The target is the bacterial large ribosomal subunit protein uL22.

Target sequence: MPYPSTHRFARIAPRKARLVADMIRGLPVDEAMTALQFSPKRAAWYYKAVLKTAIANAEEADADLSRLFVQESRADEGPTMKRFQPKDRGRAHPIMKRSSHLHIVLDERN

Starting nanobody, numbered sequentially along the chain: QVQLQESGGGLVQPGGSLRLSCAASGTIVSINVMGWYRQAPGKERELVASIFRTGVTIYAESVEGRFTISRDNVKNTLYLQMNSLKPEDTAMYYCRDHRHNSWGQGTQVTVSS

All structures and outcomes here come from computational prediction, and no affinity was measured.

Trial 1 introduced V56N and R96T into the starting nanobody, the initial template, and predicted binding was greatly reduced. Val56 in CDR2 had packed against the target's Asp30 and Met33, while Arg96 in CDR3 had formed a salt bridge with its Asp62. The variant could not be placed reliably, and losing either the nonpolar contact or the charge pair might have been responsible.

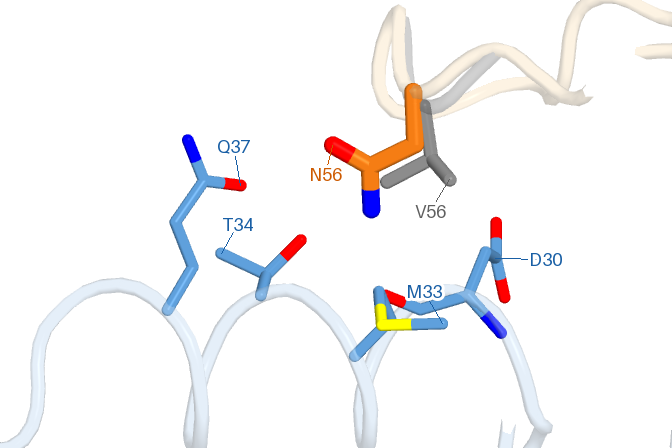
V56N on the template's pose near target Asp30 and Met33, with the old side chain gray, the new one orange and the target's residues blue. In every panel, a dashed line is a polar contact in that particular model; the text follows the consensus of the predictions, so the two can differ.

Trial 2, F52D with R99Y, gave what is expected to be a much weaker binder. Phe52 in CDR2 had rested on target Val29, Asp30 and Leu65, whereas Arg99 in CDR3 only grazed Ser66. No dependable pose emerged. A carboxylate between hydrophobic side chains and beside another aspartate was the likelier culprit, though the substitutions were not separated.

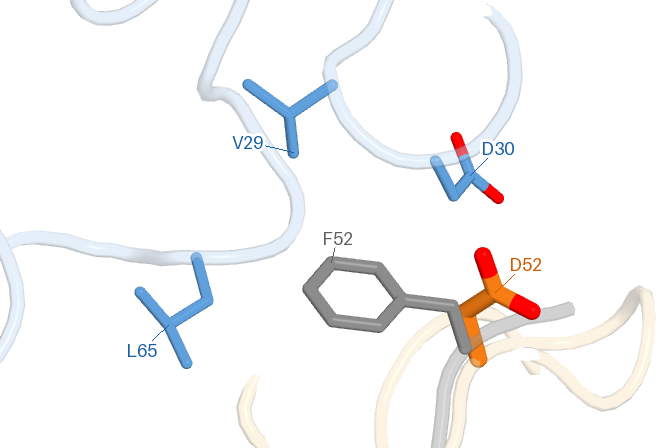
F52D on the template's pose, with target Val29, Asp30 and Leu65.

In trial 3, F52I alone sharply reduced predicted binding and left the complex uncertain. Isoleucine is hydrophobic but shorter and branched, so the patch formed by target Val29 and Leu65 apparently needed more than nonpolar character.

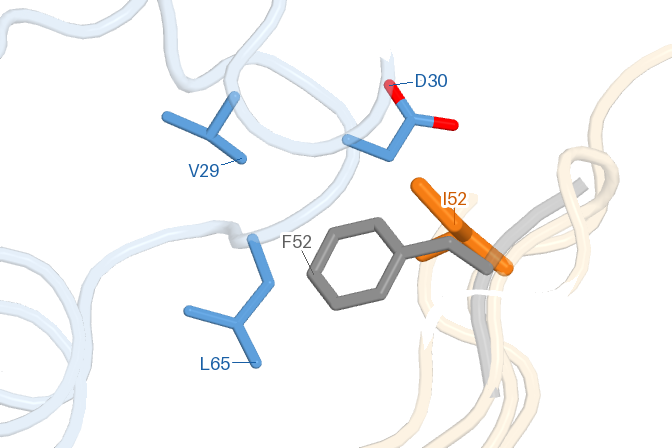
F52I on the template's pose, with target Val29, Asp30 and Leu65.

F52M and I58V came together in trial 4, and predicted binding fell steeply. Methionine exchanged a rigid ring for a flexible chain, and valine shortened the CDR2 residue that had packed on target Ile55. Either could have loosened the packing, but no trustworthy pose was available to show it.

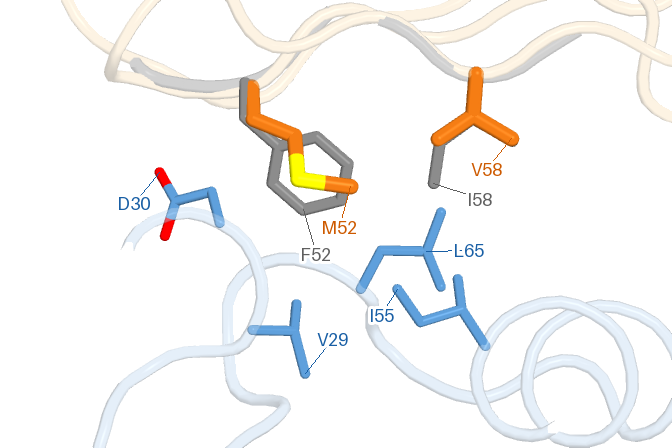
F52M and I58V on the template's pose, with target Val29, Asp30, Ile55 and Leu65.

Trial 5 paired V33L with F52H, and the variant is expected to bind far more weakly. Val33 in CDR1 had lain against target Leu65 and Ser66. Leucine may have crowded that loop, or the smaller, more polar histidine ring may have covered Phe52's patch poorly. The modelling did not settle on a complex.

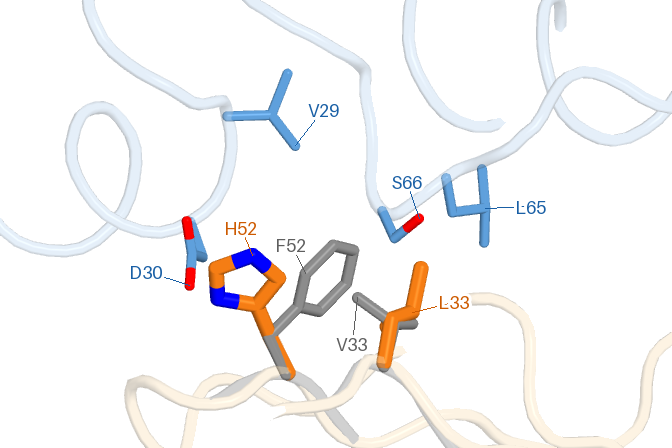
F52H and V33L on the template's pose, with target Val29, Asp30, Leu65 and Ser66.

With F52Y in trial 6, predicted binding was greatly reduced and the pose was unreliable. Tyrosine adds only a hydroxyl, so perhaps the largely nonpolar surroundings of target Val29 and Leu65 offered that group neither room nor a hydrogen-bond partner.

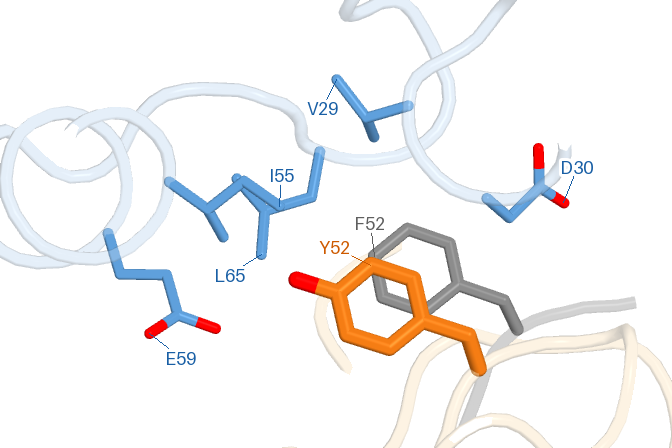
F52Y with target Val29, Asp30, Ile55, Glu59 and Leu65.

Trial 7 combined V29I and F52W, and predicted binding improved. The binder's residue 29, in CDR1, made no consistent target contact before or after. Trp52 kept the contacts with target Val29, Asp30 and Leu65 and also reached Ile55. The broader indole plausibly filled this hydrophobic patch better, although a contribution from Ile29 could not be excluded. Both substitutions entered the template.

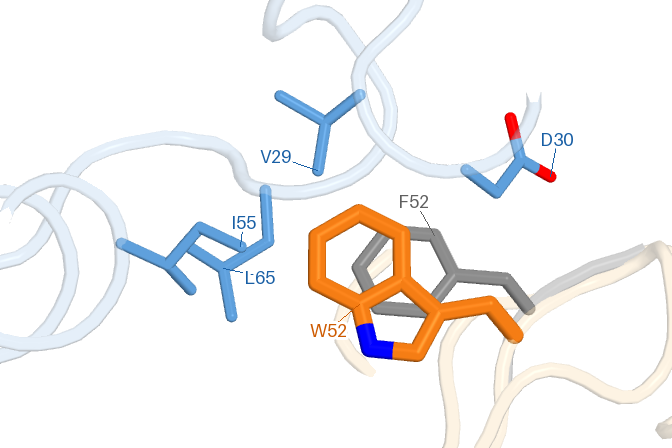
F52W with target Val29, Asp30, Ile55 and Leu65.

The V56Y variant of trial 8 is expected to be a weaker binder than this new template. Tyr56 still packed on target Met33 but lost valine's contact with Asp30, suggesting that the bulky ring could not sit as closely against the helix.

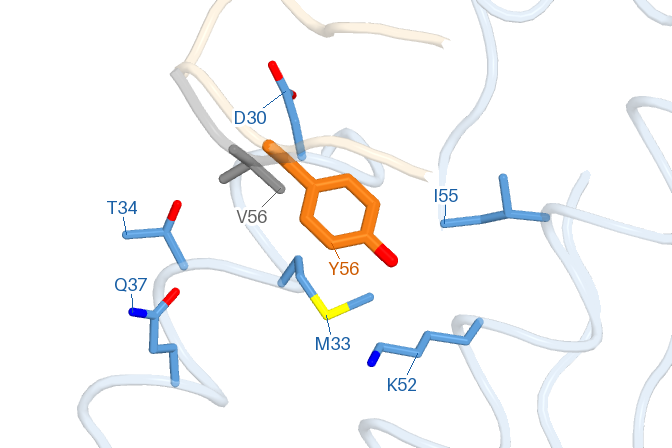
V56Y with target Asp30, Met33, Thr34 and Gln37.

Trial 9 tested V33L with V56D, and predicted binding dropped heavily, leaving no credible pose. Aspartate put a negative charge where valine had touched target Asp30 and Met33, which probably caused repulsion. Leu33 may also have disturbed the fit against target Leu65 and Ser66, as suspected in trial 5.

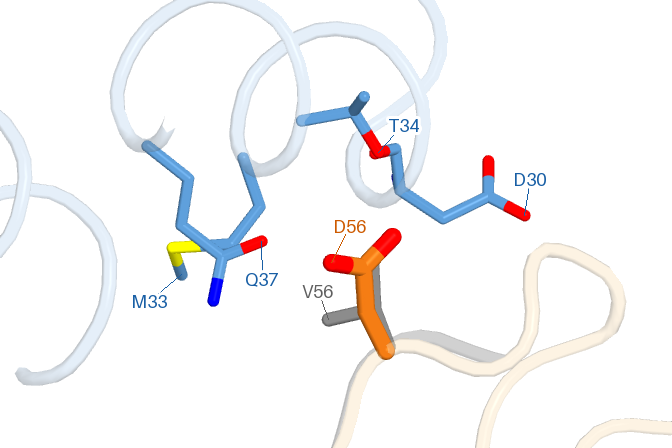
V56D on the template's pose, with target Asp30 and Met33.

After V56L and Y59D in trial 10, predicted binding was essentially unchanged. Leu56 preserved the packing on target Asp30 and Met33, and the binder's residue 59 in CDR2 had no lasting target contact in either form. Leucine therefore seemed an adequate stand-in for valine, but neither substitution was kept.

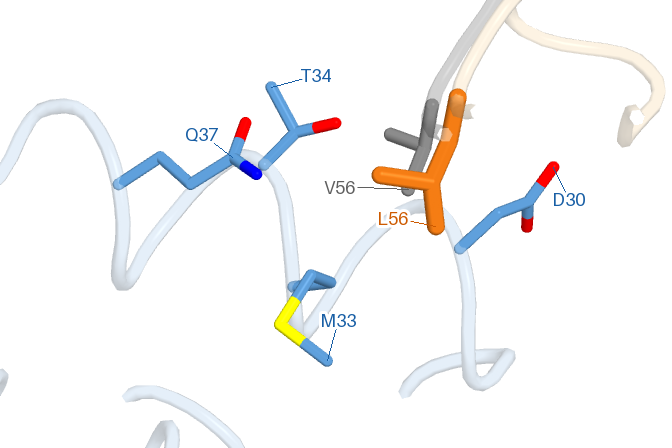
V56L with target Asp30, Met33, Thr34 and Gln37.

Trial 11, W52Y with V56L, yielded what should be a much weaker binder by prediction, with no well-defined complex. Since Leu56 had just been tolerated and Tyr52 had fared badly on its own, the loss probably came from removing the indole that spanned target Val29, Ile55 and Leu65.

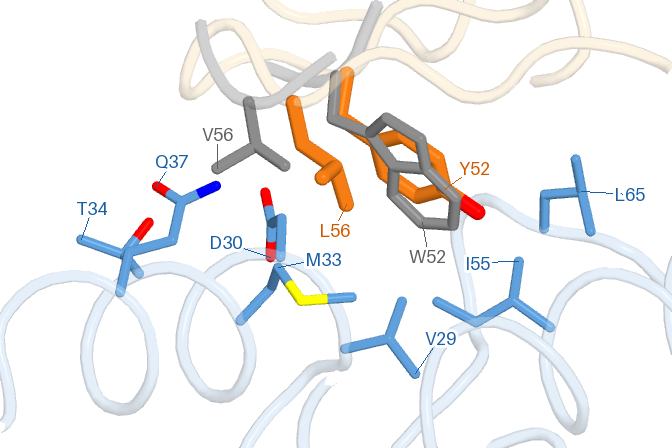
W52Y and V56L with target Val29, Asp30, Met33, Ile55 and Leu65.

R53N and H98V, in trial 12, greatly reduced predicted binding. Arg53 in CDR2 had formed a salt bridge with target Glu31, and His98 in CDR3 had packed on Leu65. Asparagine gave up the charge and valine the ring, and without a reliable pose their effects could not be disentangled.

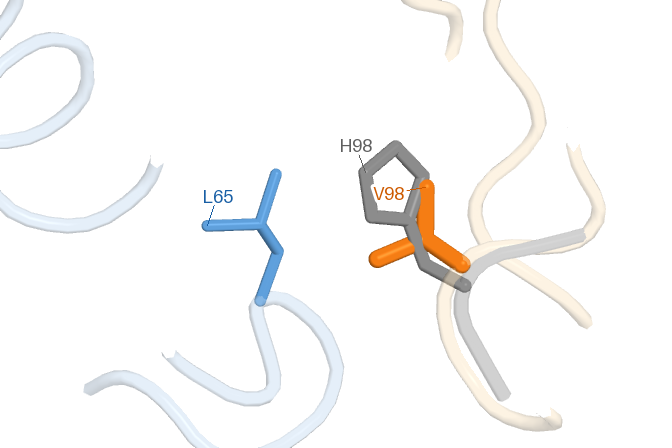
H98V on the template's pose, with target Leu65.

Trial 13 brought V56I and R99G, and the result is expected to be a weaker binder. Ile56 retained target Met33 but lost Asp30, as tyrosine had, so the shape of this side chain may matter. Gly99 still brushed target Ser66, but removing arginine's charge or making CDR3 more flexible could also have contributed.

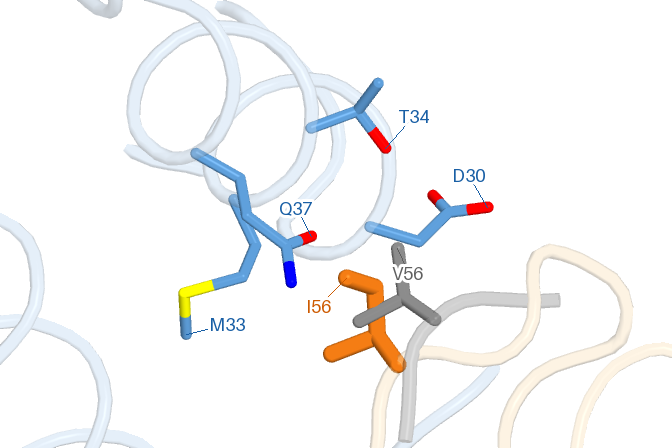
V56I with target Asp30, Met33, Thr34 and Gln37.

In trial 14, W52R caused a large fall in predicted binding, and the variant found no convincing placement. Although target Asp30 lay nearby, Trp52's other partners were Val29, Ile55 and Leu65, which would presumably accommodate a charged guanidinium poorly.

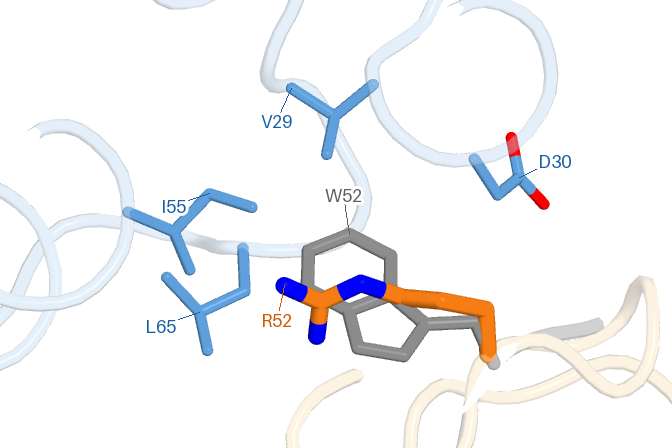
W52R on the template's pose, with target Val29, Asp30, Ile55 and Leu65.

The I58L variant of trial 15 is expected to be a stronger binder. In the template, Ile58 had packed on target Met33 and Ile55; Leu58 kept Ile55 and exchanged Met33 for Lys52. The two side chains are equal in size, so moving the branch outward probably gave a better fit. Leu58 was carried forward.

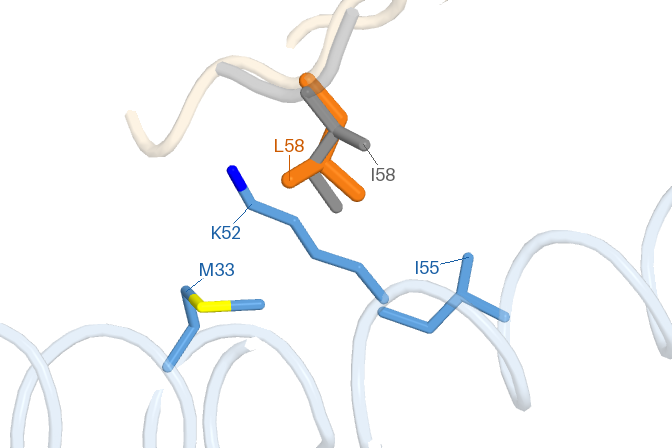
I58L with target Met33, Lys52 and Ile55.

Trial 16 combined W52V with H98W, and predicted binding was much reduced. Valine could hardly cover the surface that Trp52 had occupied, while tryptophan added bulk where His98 had met target Leu65. The pose was uncertain, and the earlier results at position 52 left open whether Trp98 did any harm itself.

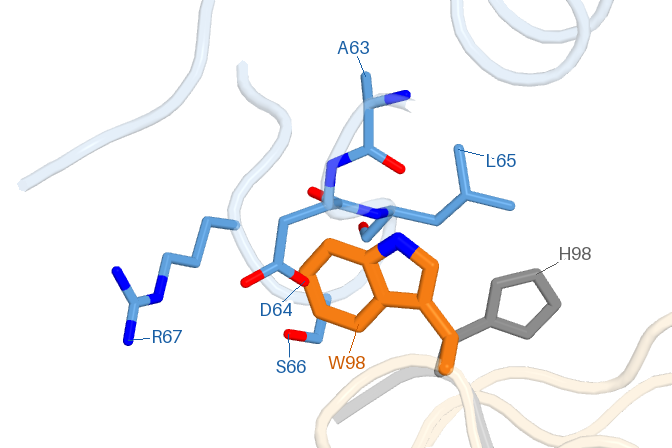
H98W on the template's pose, with target Asp64, Leu65 and Ser66.

With T54I and L58F in trial 17, predicted binding fell sharply and no clear pose remained. Thr54 in CDR2 had packed on target Asp30 and hydrogen-bonded to it through both side chain and backbone. Isoleucine lacks the hydroxyl, and phenylalanine may have been too large against target Lys52 and Ile55. Either could explain the loss.

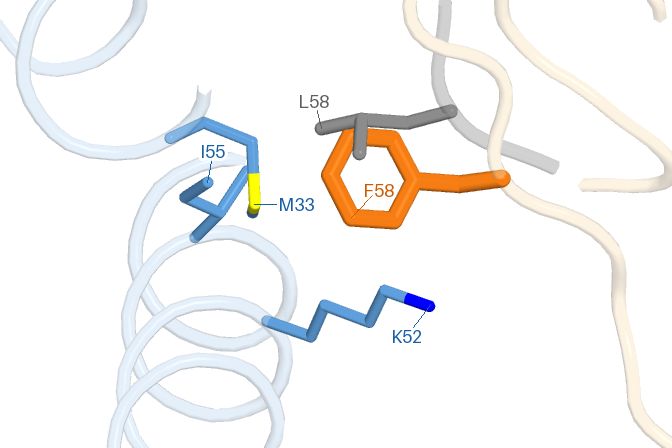
L58F with target Met33, Lys52 and Ile55.

Trial 18 introduced N32Y and R53K, and predicted binding improved. Tyr32 in CDR1 lightly touched target Ser66, where asparagine had made no steady contact. Lys53 gave up the salt bridge to target Glu31 and made a backbone hydrogen bond to Asp30. Elsewhere, Val33 gained a backbone hydrogen bond to target Ser66, Arg99 packed on Ser66 and formed a salt bridge with Asp64, and Leu58 lost its contact with target Lys52. This suggested a small resettling toward the target's loop, which could not be assigned to either substitution. Both were kept.

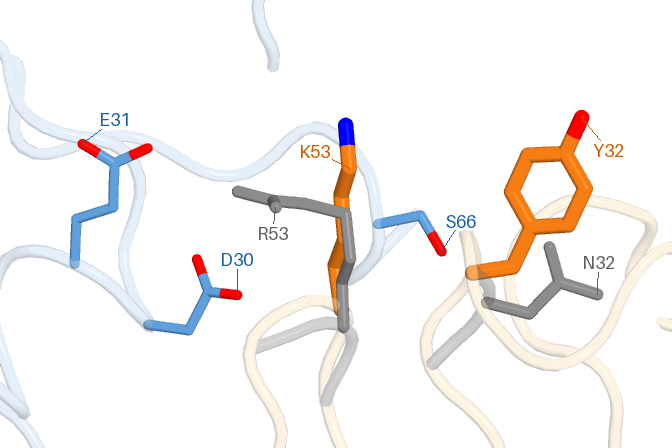
R53K and N32Y with target Asp30, Glu31 and Ser66.

The best design thus carried V29I, N32Y, F52W, R53K and I58L. It is expected to be a much stronger binder than the starting nanobody, although its modelled interface was only moderately confident.

Final sequence: QVQLQESGGGLVQPGGSLRLSCAASGTIISIYVMGWYRQAPGKERELVASIWKTGVTLYAESVEGRFTISRDNVKNTLYLQMNSLKPEDTAMYYCRDHRHNSWGQGTQVTVSS

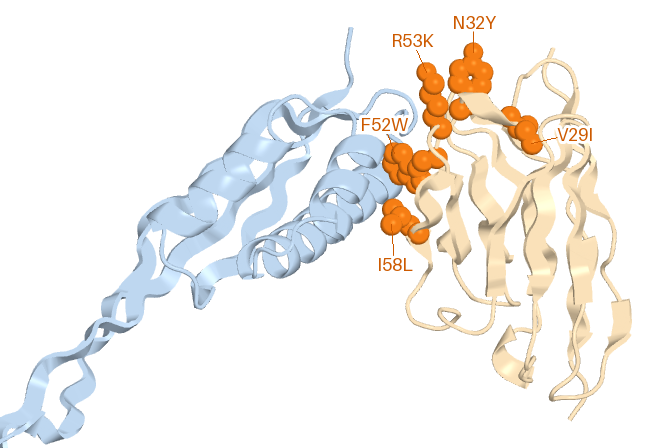
The final complex, with the target pale blue, the binder pale orange and the side chains that differ from the start as orange spheres.

The predictions favored, above all, a large, mostly nonpolar ring at binder position 52, with tryptophan covering target Val29, Ile55 and Leu65. Every variant with a nonaromatic residue, histidine or tyrosine there did far worse. Around it, they favored leucine at 58 against target Ile55, and valine or leucine at 56 against Asp30 and Met33, rather than tyrosine or, less certainly, isoleucine or a small polar residue.

The best model also held target Asp30 through hydrogen bonds from Thr54 and the Lys53 backbone, Glu59 through framework Tyr37 and Leu47, and the Leu65–Ser66 loop through Val33 and His98. Arg96 paired with target Glu59 and Asp62, and Arg99 with Asp64, despite lying near the like-charged Arg67. These positions were changed only in pairs or not at all, so their preferences were less certain. On balance, the predictions favored keeping that close packing and those positive charges, and avoiding acidic side chains beside target Asp30.